# Designing a minibinder against an ArnR1-like winged helix domain

The target was an ArnR1-like winged helix-turn-helix domain-containing protein from Methanolobus.

Target sequence: MGSGYIRRSRTAISVEILKTALEGAKKTHIVYSANLNFDMVNRYLEMLEEKGLIERKGNLYVTTSKGKEFQEIAKELGL

Starting binder: DISMEILLELFERFKSAGSKKAMIIYAFLLRRMLRMVFGEKNEEEIKELEKLAEKAPKSDKDDKKLLEKIIKIFEKMMKEFEEEEKQ

Predicted structure:
């Protein structure tokens, strides 16, 4: 019953990163916003880039059109 | 894998939808997610799912057979996705 106290899933963290980077975000902003360390953020960004959900533009990470759709679907599910 | 988690959740909601309206909504979201993940690799399966999903709102009596076909296609696509992840 009391399942509201659960660690964030990989999906939830990915959605937070994609949402943070919708208009572009520096890696340090993503680290702070997602409450992760640099090593974890690097692994998430690598995975999200591989899937085409986020892209690097200079010093910024910017959520792609595909990434925007991904996070919108997750939002509809309450994830 | 994050794409698999969303696909599995959408699939479960589609299977357990309490109304045809809810079933249509989850099928639509599921098709969007499948196209995003699989794209051109599984276009034939995605097209067949679209045809089956169009029939679901109009079918009263044999929803079980229609649902079984939809489940089989989804499971095939999920299995192929997992095997691709291992390569």
């Amino acid at each position: 019953m009391g399942s509201g106290y659960i660690r964030r899933s990989r999906t939830a963290i990915s959605v937070e990163i994609l949402k943070t980077a919708l208009e572009g975000a520096k890696k340090t902003h993503i680290v702070y916003s997602a409450n992760l360390n640099f090593d974890m953020v690097n692994r998430y960004l690598e995975m999200l880039e591989e899937k085409g959900l986020i892209e690097r533009k200079g010093n910024l990470y910017v959520t792609t059109s595909k990434g925007k759709e991904f996070q919108e679907i997750a939002k509809e599910l309450g994830l | 894998d994050i794409s698999m988690e969303i696909l599995l959740e959408l699939f479960e909601r589609f299977k357990s939808a309490g109304s045809k309206k809810a079933m249509i909504i989850y099928a639509f979201l599921l098709r969007r997610m499948l196209r995003m993940v699989f794209g051109e690799k599984n276009e034939e399966e995605i097209k067949e799912l679209e045809k089956l999903a169009e029939k679901a709102p109009k079918s009263d009596k044999d929803d079980k057979k229609l649902l079984e076909k939809i489940i089989k296609i989804f499971e095939k696509m999920m299995k192929e996705f997992e095997e691709e992840e291992k390569q």

All structures and changes in binding described here were computed, not measured.

## 1. I2->T/M33->A/M36->H/F81->E

The binder's I2 lay against target R10, T11, S14, M47, K51 and F70. Its M33 and M36 shared target F70 from the second helix, while F81 made no lasting contact.

With these substitutions, predicted binding was far weaker than for the starting design, the first parent. The mutant could not be placed reliably. Lost hydrophobic surface was a plausible cause, though no substitution could be singled out.

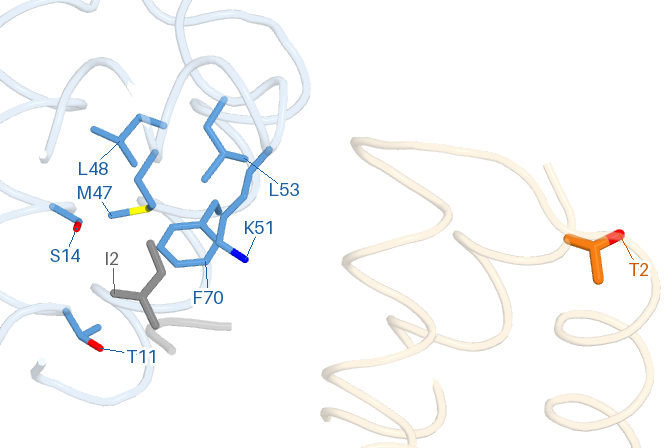
I2->T overlaid on the parent's pose near target T11, M47 and F70, with the old side chain gray, the new one orange and target residues blue. Here and below, any dashes link polar atoms that lie close in one sampled model; the text counts only contacts that most of the models share.

## 2. D1->S/E9->W

Binder D1 formed a salt bridge with target K51, and E9 rested on target L77.

The predicted effect was a large reduction in binding, with no dependable pose. Serine lacks the charge for that bridge, and tryptophan may have been too bulky.

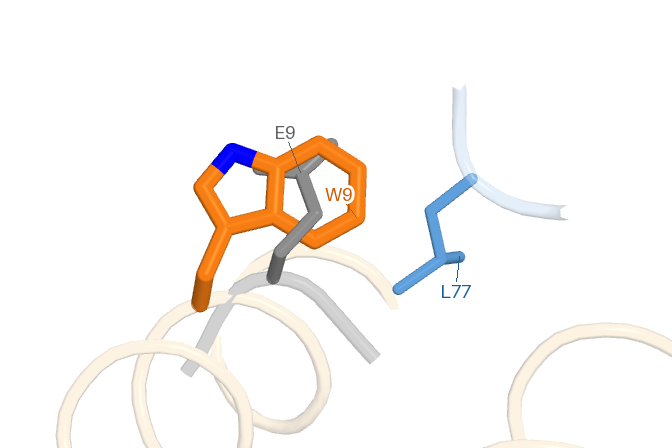
E9->W beside target L77.

## 3. S3->F/M36->L

Binder S3 only grazed target K51 and F70, while M36 sat against target K66, E69 and F70.

With this pair, the modelled binder held the target more firmly, and it became the parent. F3 reached target K51, L53 and F70, L36 kept methionine's partners, and binder I6 gained target L77. The ring probably filled hydrophobic space that serine left empty, though leucine may also have helped.

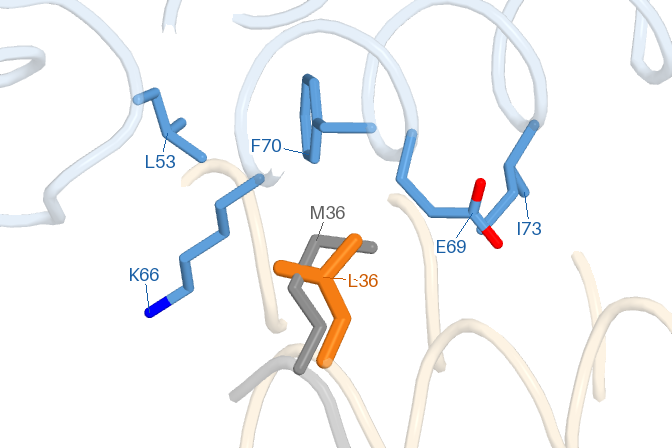
M36->L among target K66, E69, F70 and I73.

## 4. I2->L/E9->R/R13->K/M33->Q

Binder I2 occupied the patch around target M47, and M33 covered target F70 and I73. E9 and R13 both touched target L77, with R13 hydrogen-bonding to its backbone.

Once these substitutions were made, the predicted grip was looser than the parent's. L2 and R9 kept the same partners, but K13 lost the hydrogen bond and Q33 scarcely reached F70 and I73. Polar glutamine probably suited that greasy surface poorly.

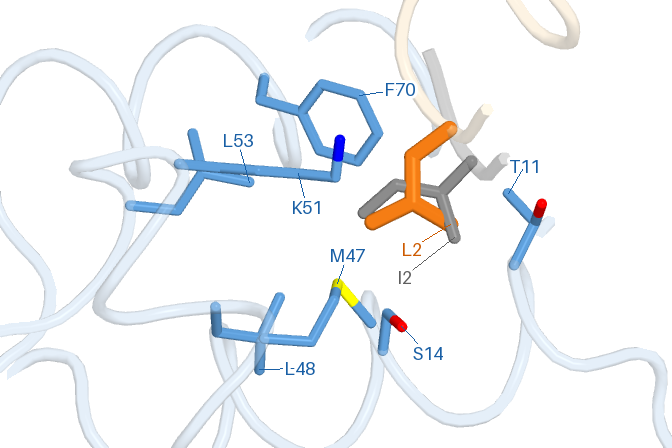
I2->L near target T11, S14, M47 and F70.

## 5. E9->Q/I25->R/L34->F/K51->R

Of these binder residues, only E9 had a steady partner, target L77.

The mutant outperformed the parent in predicted binding and replaced it. Q9 stayed on L77, binder F34 and R51 remained outside the interface, and R25 formed a salt bridge with target E76. That bridge and the removal of a negative charge plausibly suited this acidic target helix, though neither was tested alone.

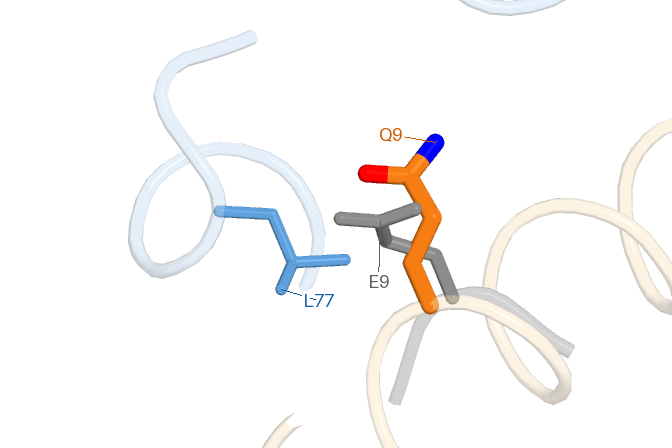
E9->Q beside target L77.

## 6. I6->V/L10->I/L29->Y/R32->S

Binder I6 touched target T11, F70, A74 and L77, while L10 met target L77 and L29 met target E76. R32 lay on target I73 and bridged to E69 and E72.

Predicted affinity decreased sharply. V6 retained only F70, and S32 lost its bridges. I10 kept L77 and Y29 reached E76 and L77, but binder R25 lost its bridge. A new one from binder R35 to target E69 apparently could not compensate for the shortened side chains.

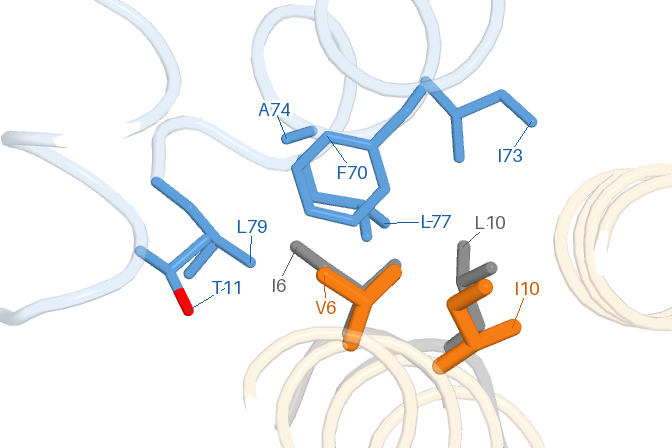
I6->V and L10->I near target T11, F70, A74 and L77.

## 7. D1->E/L10->I/R13->K/R32->E

Binder D1 paired with target K51, L10 and R13 touched target L77, and R32 paired with target E69 and E72.

Edited this way, the binder was expected to bind far less strongly. E1 kept its bridge and I10 its contact, but K13 lost the backbone hydrogen bond and E32 merely brushed target I73. Placing a negative charge beside the target's glutamates was the likeliest problem.

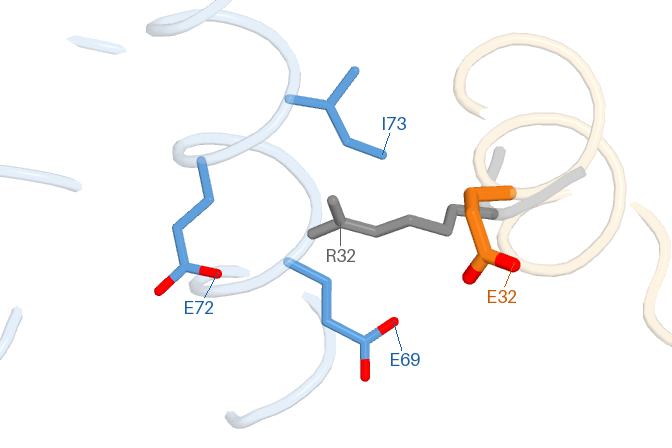
R32->E near target E69, E72 and I73.

## 8. L29->A/M77->L

Binder L29 leaned on target E76, while binder M77, in the fourth helix, had no steady target contact.

The predicted effect was an improvement, making this the parent. A29 still touched E76, and the new leucine stayed outside the interface. Binder R13 moved its backbone hydrogen bond from target L77 to E76, and R32 lost its bridge to target E72. Alanine may have allowed a closer fit, but the contacts did not clearly explain the gain.

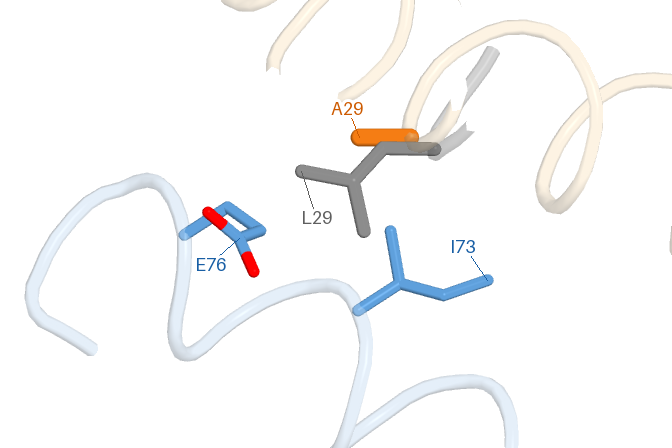
L29->A near target I73 and E76.

## 9. I2->D/R32->K

Binder I2 nestled among target M47, K51, F70 and their neighbours, while R32 bridged to target E69 and lay on I73.

With this pair, the modelled binder held the target much less firmly. D2 hydrogen-bonded to target T11 and S14 but left M47 and F70, and K32 lost the bridge despite its positive charge. The new hydrogen bonds apparently could not offset these losses.

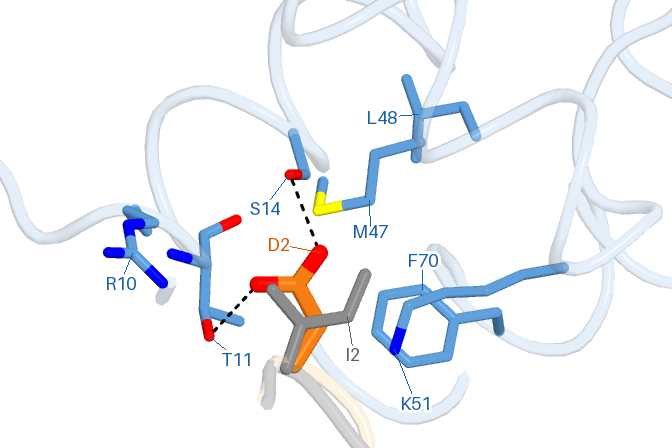
I2->D near target T11, S14, M47 and F70.

## 10. Q9->M/A22->E

Binder Q9 rested on target L77, and A22 had no regular partner.

After these substitutions, the predicted grip was about as tight as the parent's, so the parent was kept. M9 touched L77 and E22 made no steady contact, suggesting that either long, neutral side chain served at position 9.

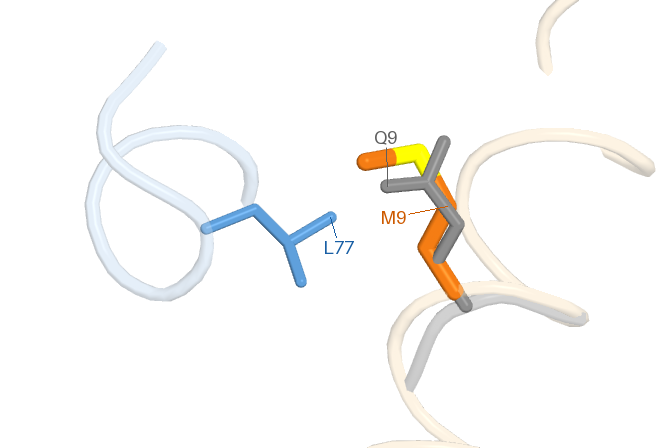
Q9->M beside target L77.

## 11. D1->H/F3->V/R13->L/M33->F

Binder D1 and F3 shared target K51, F3 and M33 shared target F70, and R13 met target E76 and L77.

The mutant fell far short of the parent in predicted binding and had no trustworthy pose. Losing the aspartate's charge and rearranging the bulk around F70 could both have contributed.

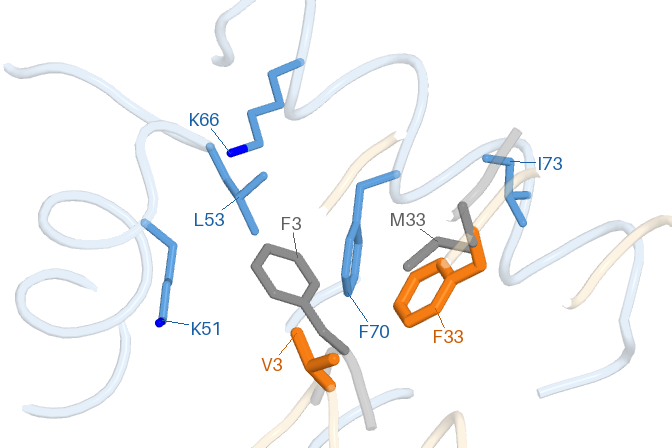
F3->V and M33->F around target L53, F70 and I73.

## 12. R13->A/E85->H

Binder R13 touched target L77 and hydrogen-bonded to the backbone of E76, while E85 only skimmed target K51.

Predicted affinity was roughly maintained, and the parent stayed. A13 hardly reached L77, H85 had no steady partner, and binder E5 gained a hydrogen bond to the backbone of target T11. R13 therefore seemed dispensable, and unlikely to explain the earlier losses by itself.

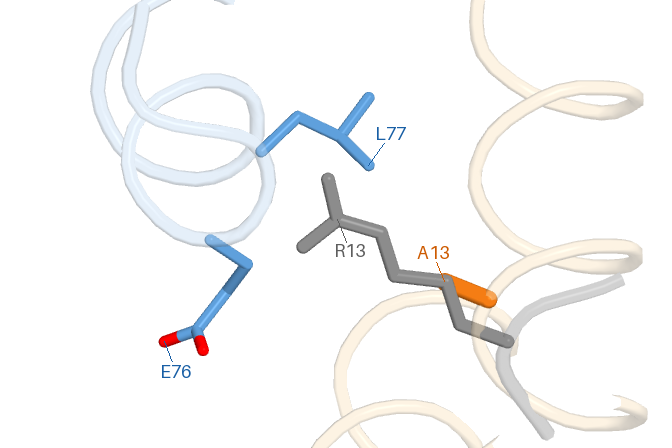
R13->A near target E76 and L77.

## 13. R13->Q/Y26->A

Binder R13 engaged target E76 and L77, while Y26 made only glancing contact with E76.

With this pair, the binder was predicted to bind less strongly. Q13 kept L77 without the hydrogen bond, A26 lost touch, and binder R25 lost its bridge to E76. Since alanine had been tolerated at position 13, the tyrosine was the stronger suspect, perhaps as a support for R25.

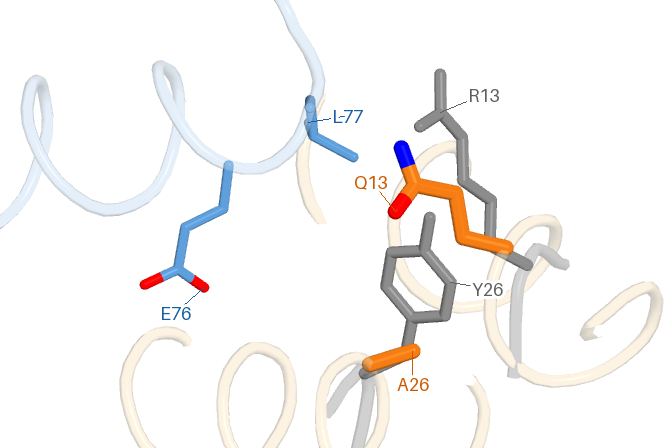
R13->Q and Y26->A near target E76 and L77.

## 14. D1->Y/F3->D/E5->N/L10->Y

Along the start of the binder, D1 paired with target K51, F3 touched target K51, L53 and F70, E5 hydrogen-bonded to target T11, and L10 met target L77.

The computed effect was a steep reduction in binding, and the pose was uncertain. Burying aspartate against L53 and F70 would probably be costly, though the other substitutions could have shared the blame.

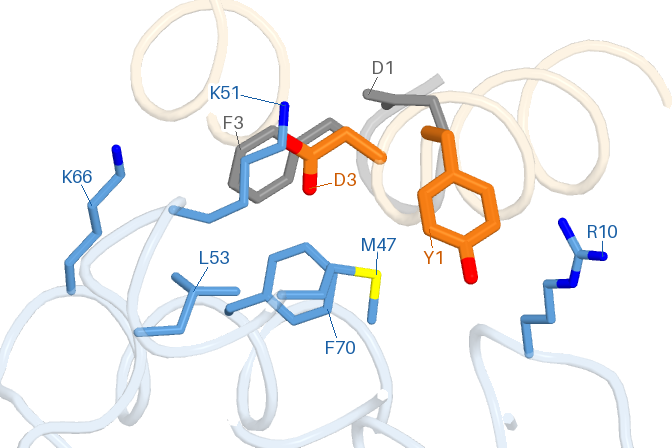
F3->D and D1->Y near target K51, L53 and F70.

## 15. I2->T/F3->L

Binder I2 and F3 together covered target M47, K51, L53 and F70.

With both replaced, the modelled hold was far weaker, and no reliable pose emerged. Threonine is smaller and more polar than isoleucine, and leucine lacks the aromatic ring, so the patch was probably underfilled.

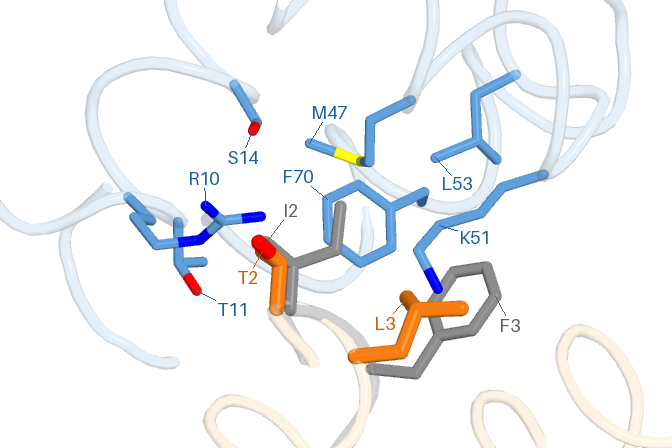
I2->T and F3->L overlaid on the parent's pose near target M47, K51, L53 and F70.

## 16. A29->G/L36->G

Binder A29 touched target E76, and L36 lay across target K66, E69 and F70.

Once both were glycine, the predicted grip was much looser. G29 only grazed target I73, and G36 target K66, although binder R32 gained bridges to target E72 and E76. Glycine removes side-chain packing and tends to destabilize helices, either of which could have outweighed those bridges.

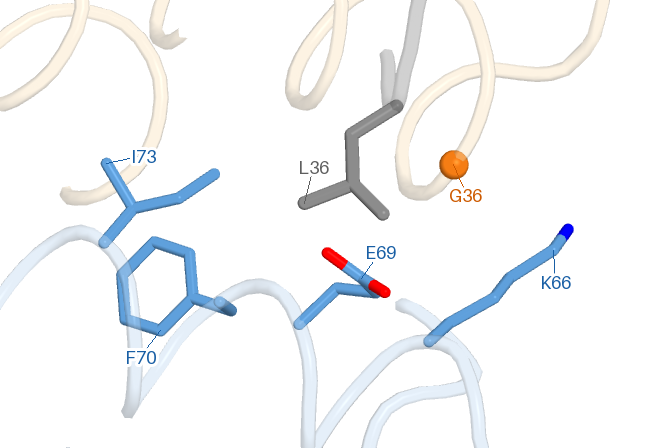
L36->G near target K66, E69, F70 and I73.

## 17. Q9->I/R13->K/R32->K/M33->F

Binder Q9 and R13 touched target L77, R32 bridged to target E69, and M33 covered target F70 and I73.

This mutant greatly underperformed the parent in predicted binding. I9 added target L79 and F33 kept methionine's partners, but K13 lost the backbone hydrogen bond. As in mutant 9, K32 made no bridge and binder A29 left target E76, suggesting that lysine could not stand in for arginine at position 32.

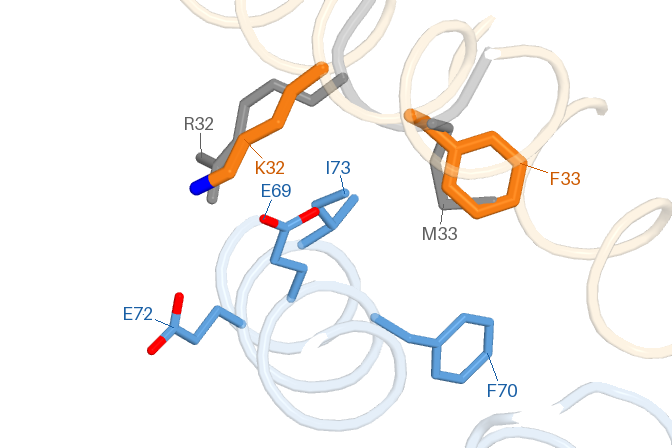
R32->K and M33->F near target E69, F70 and I73.

## 18. D1->Q/F3->L/R25->N/M33->I

Binder D1 and R25 bridged to target K51 and E76 respectively, while F3 and M33 both touched target F70.

Predicted affinity dropped steeply, and the binder's placement was unclear. Neutral amides cannot form those bridges, and the reshaped hydrophobic side chains may have fitted F70 less well.

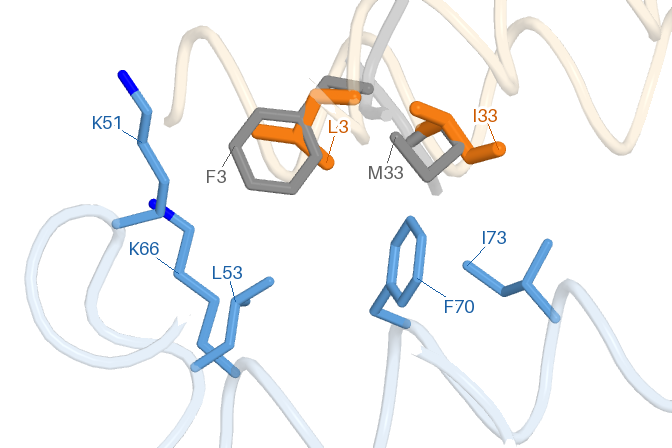
F3->L and M33->I around target L53, F70 and I73.

## What this target wants

The best design was mutant 8, carrying S3->F/E9->Q/I25->R/L29->A/L34->F/M36->L/K51->R/M77->L. It was predicted to bind far better than the starting design, with a confidently modelled interface.

Final binder: DIFMEILLQLFERFKSAGSKKAMIRYAFALRRMFRLVFGEKNEEEIKELERLAEKAPKSDKDDKKLLEKIIKIFEKLMKEFEEEEKQ

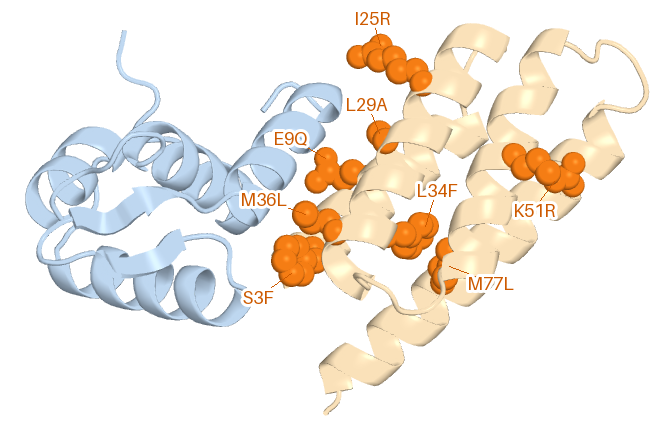
The final complex, with the target pale blue, the binder pale orange and side chains that differ from the start as orange spheres.

The predictions favored a hydrophobic cluster around target F70, built from binder I2, F3, I6, M33 and L36, with L10 extending it to target L77. Around it, they favored matched charges: an acid at binder position 1 for target K51, and arginines at 25 and 32 for target E76 and E69. Binder E5 supplied a hydrogen bond to target T11. Alanine suited position 29, position 9 accepted glutamine or methionine, position 13 tolerated alanine, and Y26 seemed worth keeping.

The predictions disfavored mutants that shrank the hydrophobic cluster or made it polar, put glycine in the second helix, or replaced R32, even with lysine. Because substitutions always came in groups, each single-position preference remains an inference.